# Minibinder design against a Salvia acyl-CoA thioester hydrolase

The site on this acyl-CoA thioester hydrolase from Salvia poses a mixed chemical problem. Aromatic and aliphatic side chains on a helix lie beside an exposed strand, with acidic and basic residues scattered around both. A binder has to cover the nonpolar surface without leaving polar groups buried and unpaired.

Target sequence: MSHHTFTRITTTQTPLSFPAVVASHMLPHRLPPPSRRCRRLACNSSKGGKGMVRFHAIELQVREYELDQFGIVNNAVYANYCETSMFQVFYMIGFSDETLPTLLESSYKFISPLRKRDRFLIKGRIYECSPARLYFENFIFRLPNKELILENKATAVFLDKSSHPLRLPPFVKSRIDELNKSDKQHLL

Starting minibinder, 68 residues: RVLRRIADVFRAIFRRLFSRRGYTLLSSTTRRIPDDDGDRYEFTATFRDADGNRYEPPPVFRDDDDDR

Nothing was assayed; every structure and every effect on binding was predicted by a model.

At the start, the binder's helix lay against target T84, F87, Q88 and Y91, its fourth strand ran along target E59 to R63, and its tail reached target R54 and F55. Each candidate was made from the best design so far, called the template. All mutations are in the binder.

## The fourth strand and its surroundings

The first candidate combined V2L, L25Y, T29P and P59V. Binder V2 had rested on target L187 and L188, the P59 backbone had hydrogen-bonded to target R119, and L25 and T29 had no steady partners. The predicted affinity conferred by these mutations trailed the template's by a wide margin. No reliable pose emerged. One suspect was T29P, since proline removes a backbone NH and can disrupt a strand.

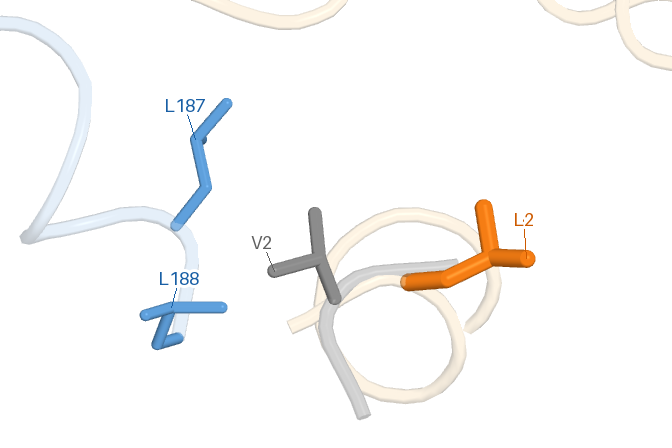
V2L laid onto the earlier pose, with the old side chain gray, the new one orange, and target L187 and L188 blue. Dashes in these pictures mark polar contacts in a single prediction; the description keeps to bonds found in a majority of the models.

R40H and P59Y changed the binder arginine that paired with target E59 and the proline whose backbone bonded to target R119. The model's verdict was strongly detrimental. The complex could not be placed with confidence. Histidine, shorter and mostly neutral, would probably forfeit the salt bridge, although the bulky tyrosine may have contributed.

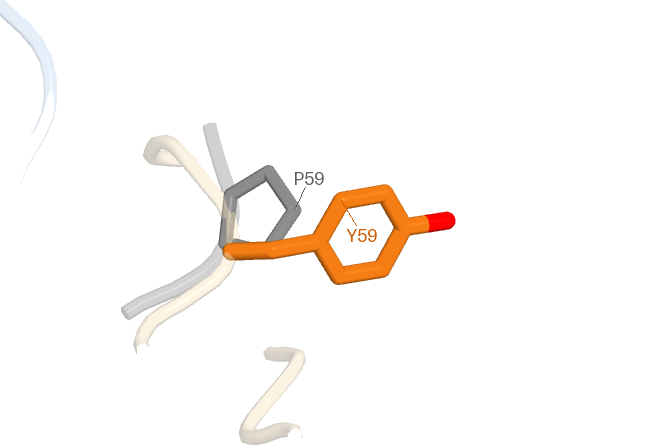
P59Y laid onto the earlier pose, with no target residue near enough to draw.

V60N and F61L altered neighbours on the strand. Binder V60 had touched target L60, while F61 had paired with the backbone of target E59 and leaned on E59 and R119. Set against the template, this candidate's computed affinity came out behind. Its pose was uncertain; asparagine's polarity and poor strand propensity offered one explanation, and the lost aromatic ring another.

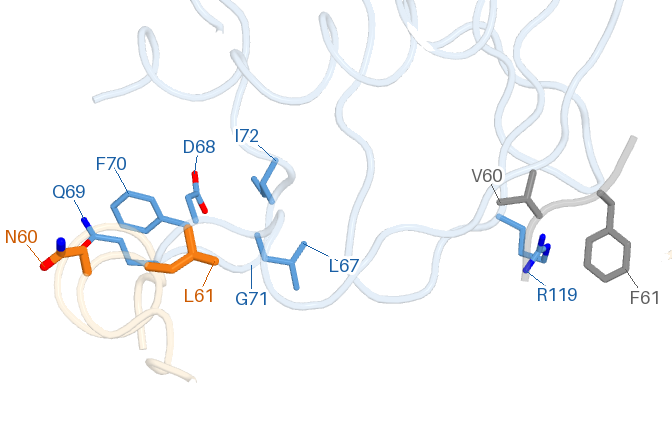
F61L and V60N laid onto the earlier pose, with target L67 through I72 and R119.

V9I and P59V changed a helix valine lying against target Q88 and Y91, along with the proline bonded to target R119. For this pair, the model expected binding to rise sharply, and it became the template. In a shifted pose, binder I9 met target Y91 and V59 met target R63. Binder F10 reached target T84, L17 reached target E83, and E56 formed a salt bridge with target R63, while a few strand and tail contacts lapsed. Valine may have made a more regular strand, but its effect was not separated from that of V9I.

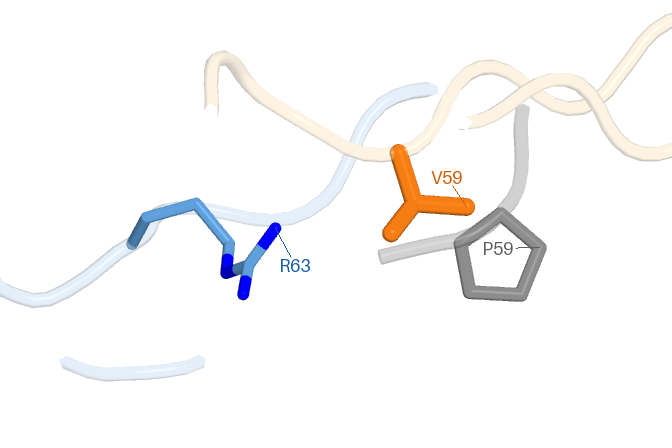
P59V with target R63.

## The helix face and the strand pairing

Next came I6R, A12R, F18Y and P58I. Binder I6 had no steady partner, A12 had grazed target Y91 and D97, F18 had grazed target N80, and P58 had rested on target L60, E66 and Y81. My read of the prediction was a probable gain in affinity, and all four were carried forward. The pose moved again: binder R12 lay on target Y91 and paired with target D97, Y18 hydrogen-bonded to target Y65, and binder I58 met target R63. Binder R6 only brushed target I58 and Q88, while the binder's E56 backbone bonded to target R63 and Y65. The added polar pairings and the removal of another strand proline were both plausible causes.

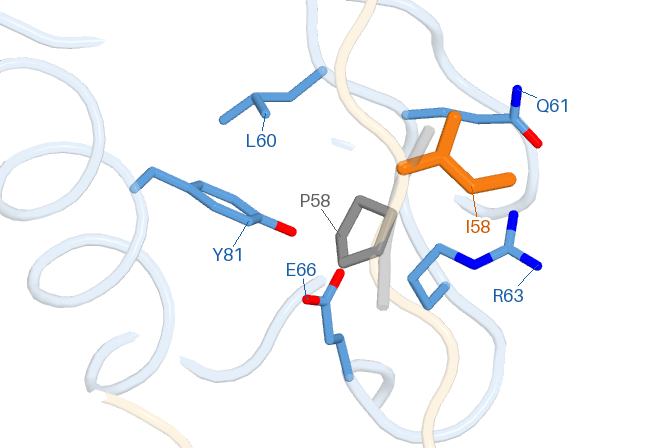
P58I with target L60, Q61, R63, E66 and Y81.

R54E and V60I followed. Binder R54 had skimmed target Y65, and V60 by now held the backbone pairing with target E59. By the model's reckoning, this candidate was about as good a binder as the template, which was retained. Both contacts persisted, suggesting that the backbone pairing accepted either β-branched side chain and that charge at binder position 54 mattered little.

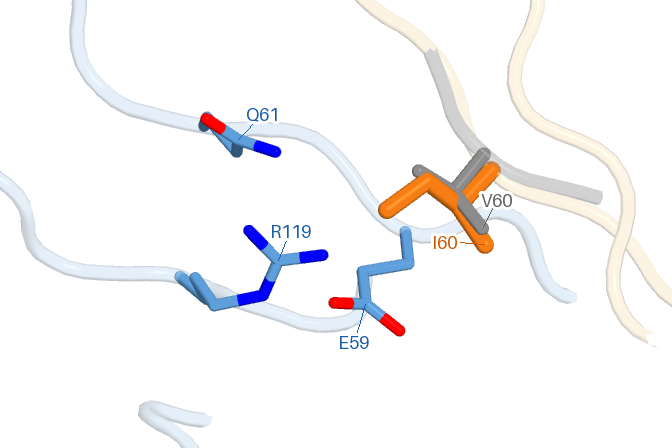
V60I with target E59, Q61 and R119.

## The tail and the helix

F14T and D65Q replaced a helix phenylalanine resting on target T84 and a tail aspartate without a steady partner. The modelled affinity they conferred fell far short of the template's. Neither new residue held a contact, and as the pose shifted, binder F10 left target I58 and Q88 and L17 left target E83. The large ring may have helped seat the helix, and threonine is also a poorer helix former.

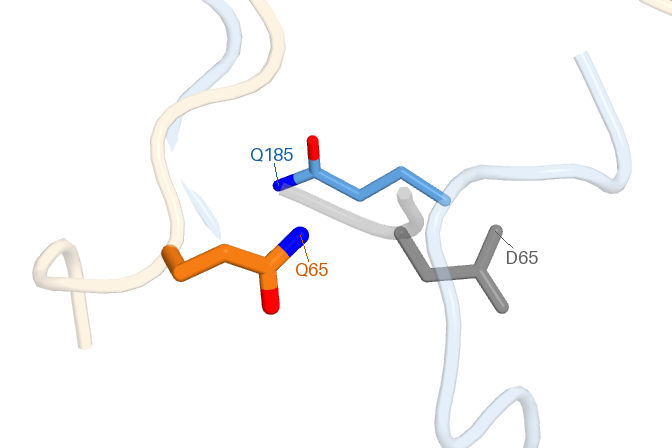
D65Q with target Q185, the old binder laid onto the new pose.

A7V and D65P changed two residues that had no steady hold on the target. The computed verdict was beneficial, and both entered the template. Binder V7 still touched nothing consistently, P65 brushed target H56 and A57, and F14 lost its contact with target T84. These contacts did not explain the gain, though proline may have usefully stiffened the tail.

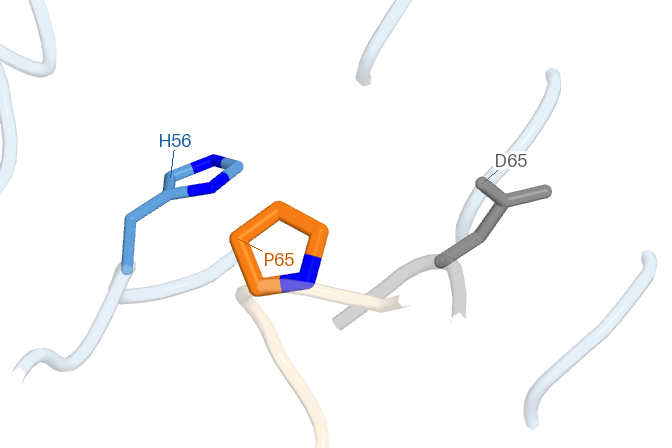
D65P with target H56, the old binder laid onto the new pose.

I58W, D64W, D66Y and R68Q came together. Binder I58 had lain against target R63, D64 had been free, D66 had formed a salt bridge with target R54, and R68 had grazed target K123 and K146. Against the template, predicted affinity came out far behind. In the altered pose, binder W58 met target L60 and Q61, W64 met target H56, M92 and L179, Y66 met target A57, and Q68 made a backbone hydrogen bond with target K123. Binder Y18 no longer packed against target Y65, so the added bulk may have displaced a better arrangement.

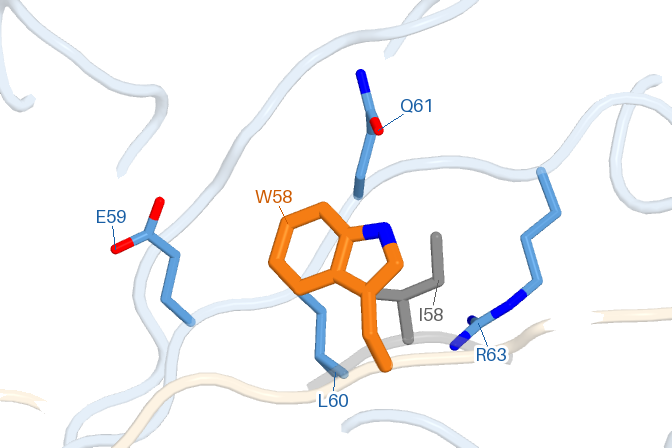
I58W with target E59, L60, Q61 and R63.

## The target's aromatic patches and the adjoining strand

I13A and Y18Q changed the isoleucine nestled among target T84, F87, Q88 and Y91 and the tyrosine bonded to target Y65. The model expected binding to fall steeply. It found no dependable pose. Alanine probably underfilled the patch and glutamine lacked a ring for packing, though their shares could not be separated.

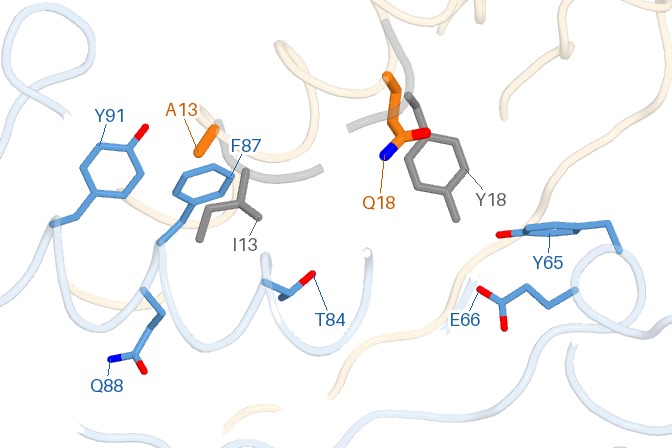
I13A and Y18Q laid onto the earlier pose, with target Y65, E66, T84, F87, Q88 and Y91.

R12E and V59P replaced the arginine engaging target Y91 and D97 and the valine now lying on target I58 and L60. I read the prediction as a probable large loss in affinity. The binding mode was unresolved. Glutamate would be expected to repel target D97, and restoring proline may have disturbed the strand.

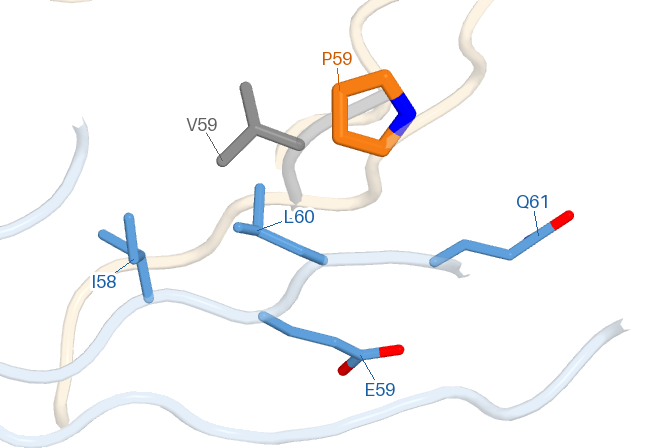
V59P laid onto the earlier pose, with target I58, E59, L60 and Q61.

Y18G and I58Y altered binder contacts with target Y65 and R63, respectively. The model reckoned this candidate a much weaker binder than the template. Binder Y58 stayed against target R63 and hydrogen-bonded to target Q61, but G18 had no steady partner, and the shifted pose lost binder E56's backbone bonds to target R63 and Y65. Glycine likely both removed packing and loosened the helix.

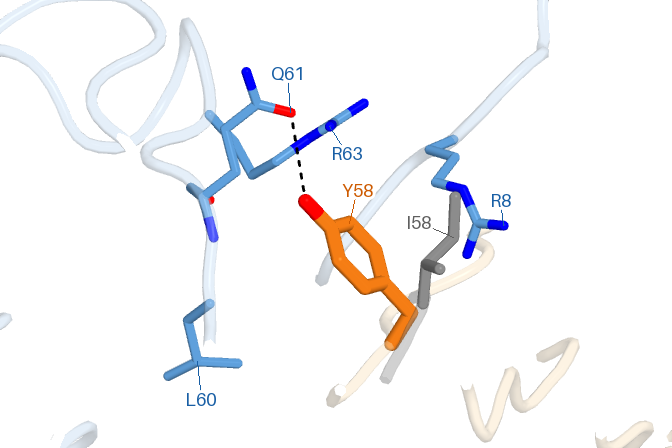
I58Y with target R8, L60, Q61 and R63.

## The charged rim and the helix contacts

E56D and D66T changed two acidic residues: binder E56 had made backbone bonds to target R63 and Y65, and D66 had paired with target R54. The predicted affinity conferred by these mutations exceeded the template's, and both were kept. Binder D56 retained the backbone bonds and added a salt bridge to target R63, while T66 still touched target R54. Binder R6 and I9 gained target M92, and P65 settled against target H56. The shorter acid may have placed its charge better, though it was never tried alone.

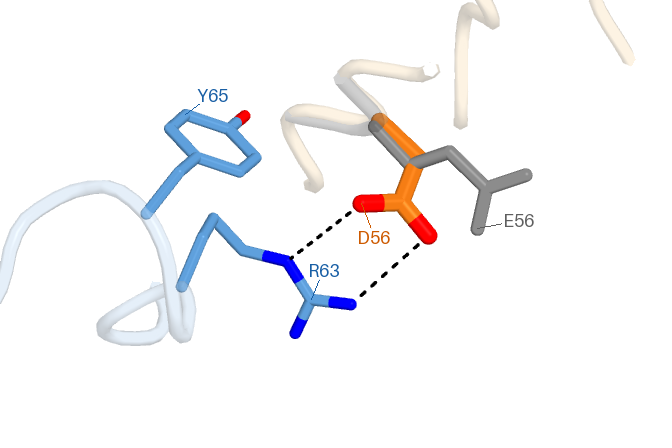
E56D with target R63 and Y65.

R5W and Y55F followed. Binder R5 had hydrogen-bonded to the backbone of target Y91 and M92, near the like charge of target R175, and Y55 had rested on target Y65. The modelled verdict was detrimental. Binder W5 met target M92, F55 stayed on target Y65, and R12 regained a salt bridge with target D97. However, binder R6 and I9 lost target M92, and P65 lost target H56. The indole may have crowded its neighbours, or the missing hydroxyl may have mattered.

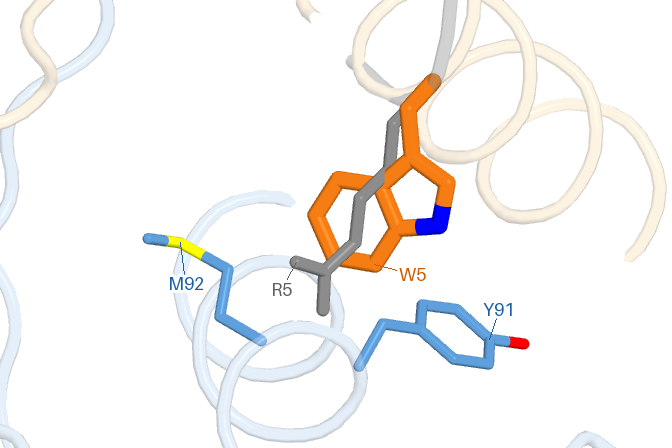
R5W with target Y91 and M92.

R5F and T66Q replaced that same arginine and the threonine touching target R54. Computed affinity came out about even with the template, which stayed. Binder F5 met target M92, Q66 skimmed target R54, F55, H56, L179 and D183, and D67 lost target A57. Nonpolar packing and relief of charge repulsion may have offset the arginine's lost hydrogen bonds.

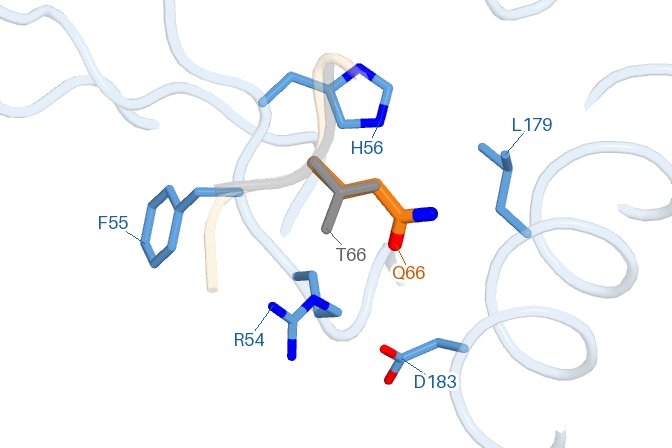
T66Q with target R54, F55, H56, L179 and D183.

I13F and R40H revisited the isoleucine among target T84, F87, Q88 and Y91, and the arginine paired with target E59 near target R119. Binding was expected to drop heavily. No trustworthy pose resulted. Phenylalanine may have been too large for the patch, but R40H had also appeared in an earlier steep loss, so neither could be singled out.

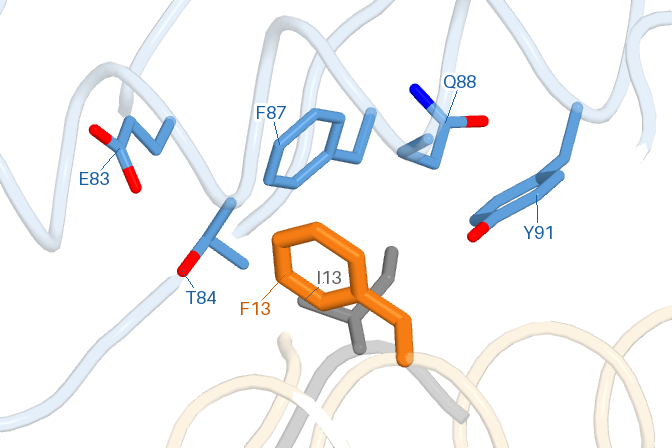
I13F laid onto the earlier pose, with target E83, T84, F87, Q88 and Y91.

## The whole interface

The best design was the template left by E56D and D66T, which also carried I6R, A7V, V9I, A12R, F18Y, P58I, P59V and D65P. It was predicted to bind far better than the start, through a confidently modelled interface.

Final sequence: RVLRRRVDIFRRIFRRLYSRRGYTLLSSTTRRIPDDDGDRYEFTATFRDADGNRYDPIVVFRDDPTDR

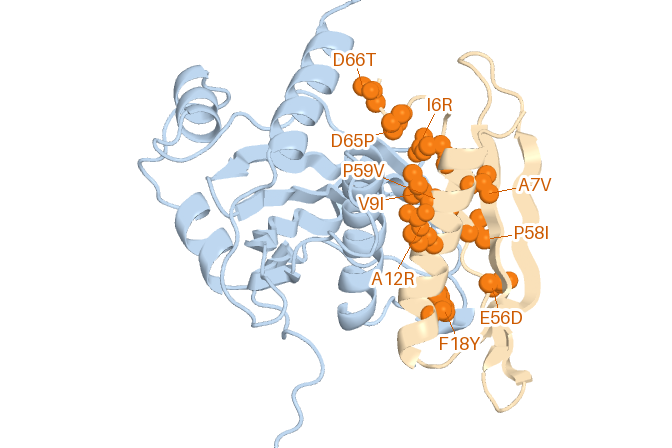
The final complex, with the target pale blue, the binder pale orange, and side chains that differ from the start as orange spheres.

The predictions favored a binder helix with a nonpolar face: I9 against target Y91 and M92, F10 against target I58 and Q88, and a medium-sized aliphatic I13 beside target F87. Around that face, they favored binder arginines at 12, 20 and 40 near target D97, E83 and E59, respectively, and tyrosines at 18 and 55 against target Y65.

Along the target's strand, they favored β-branched binder residues at 58 to 60, with valine or isoleucine at 60 pairing with the backbone of target E59. Binder D56 suited target R63, and a tail with P65 and D67 followed the backbone of target A57 and F55.

The predictions argued against proline at binder position 59, large aromatics at 58, resizing I13, removing the rings at 14 or 18, an acid at 12 and histidine at 40. Because every candidate carried several mutations, each of these single-position preferences remains an inference.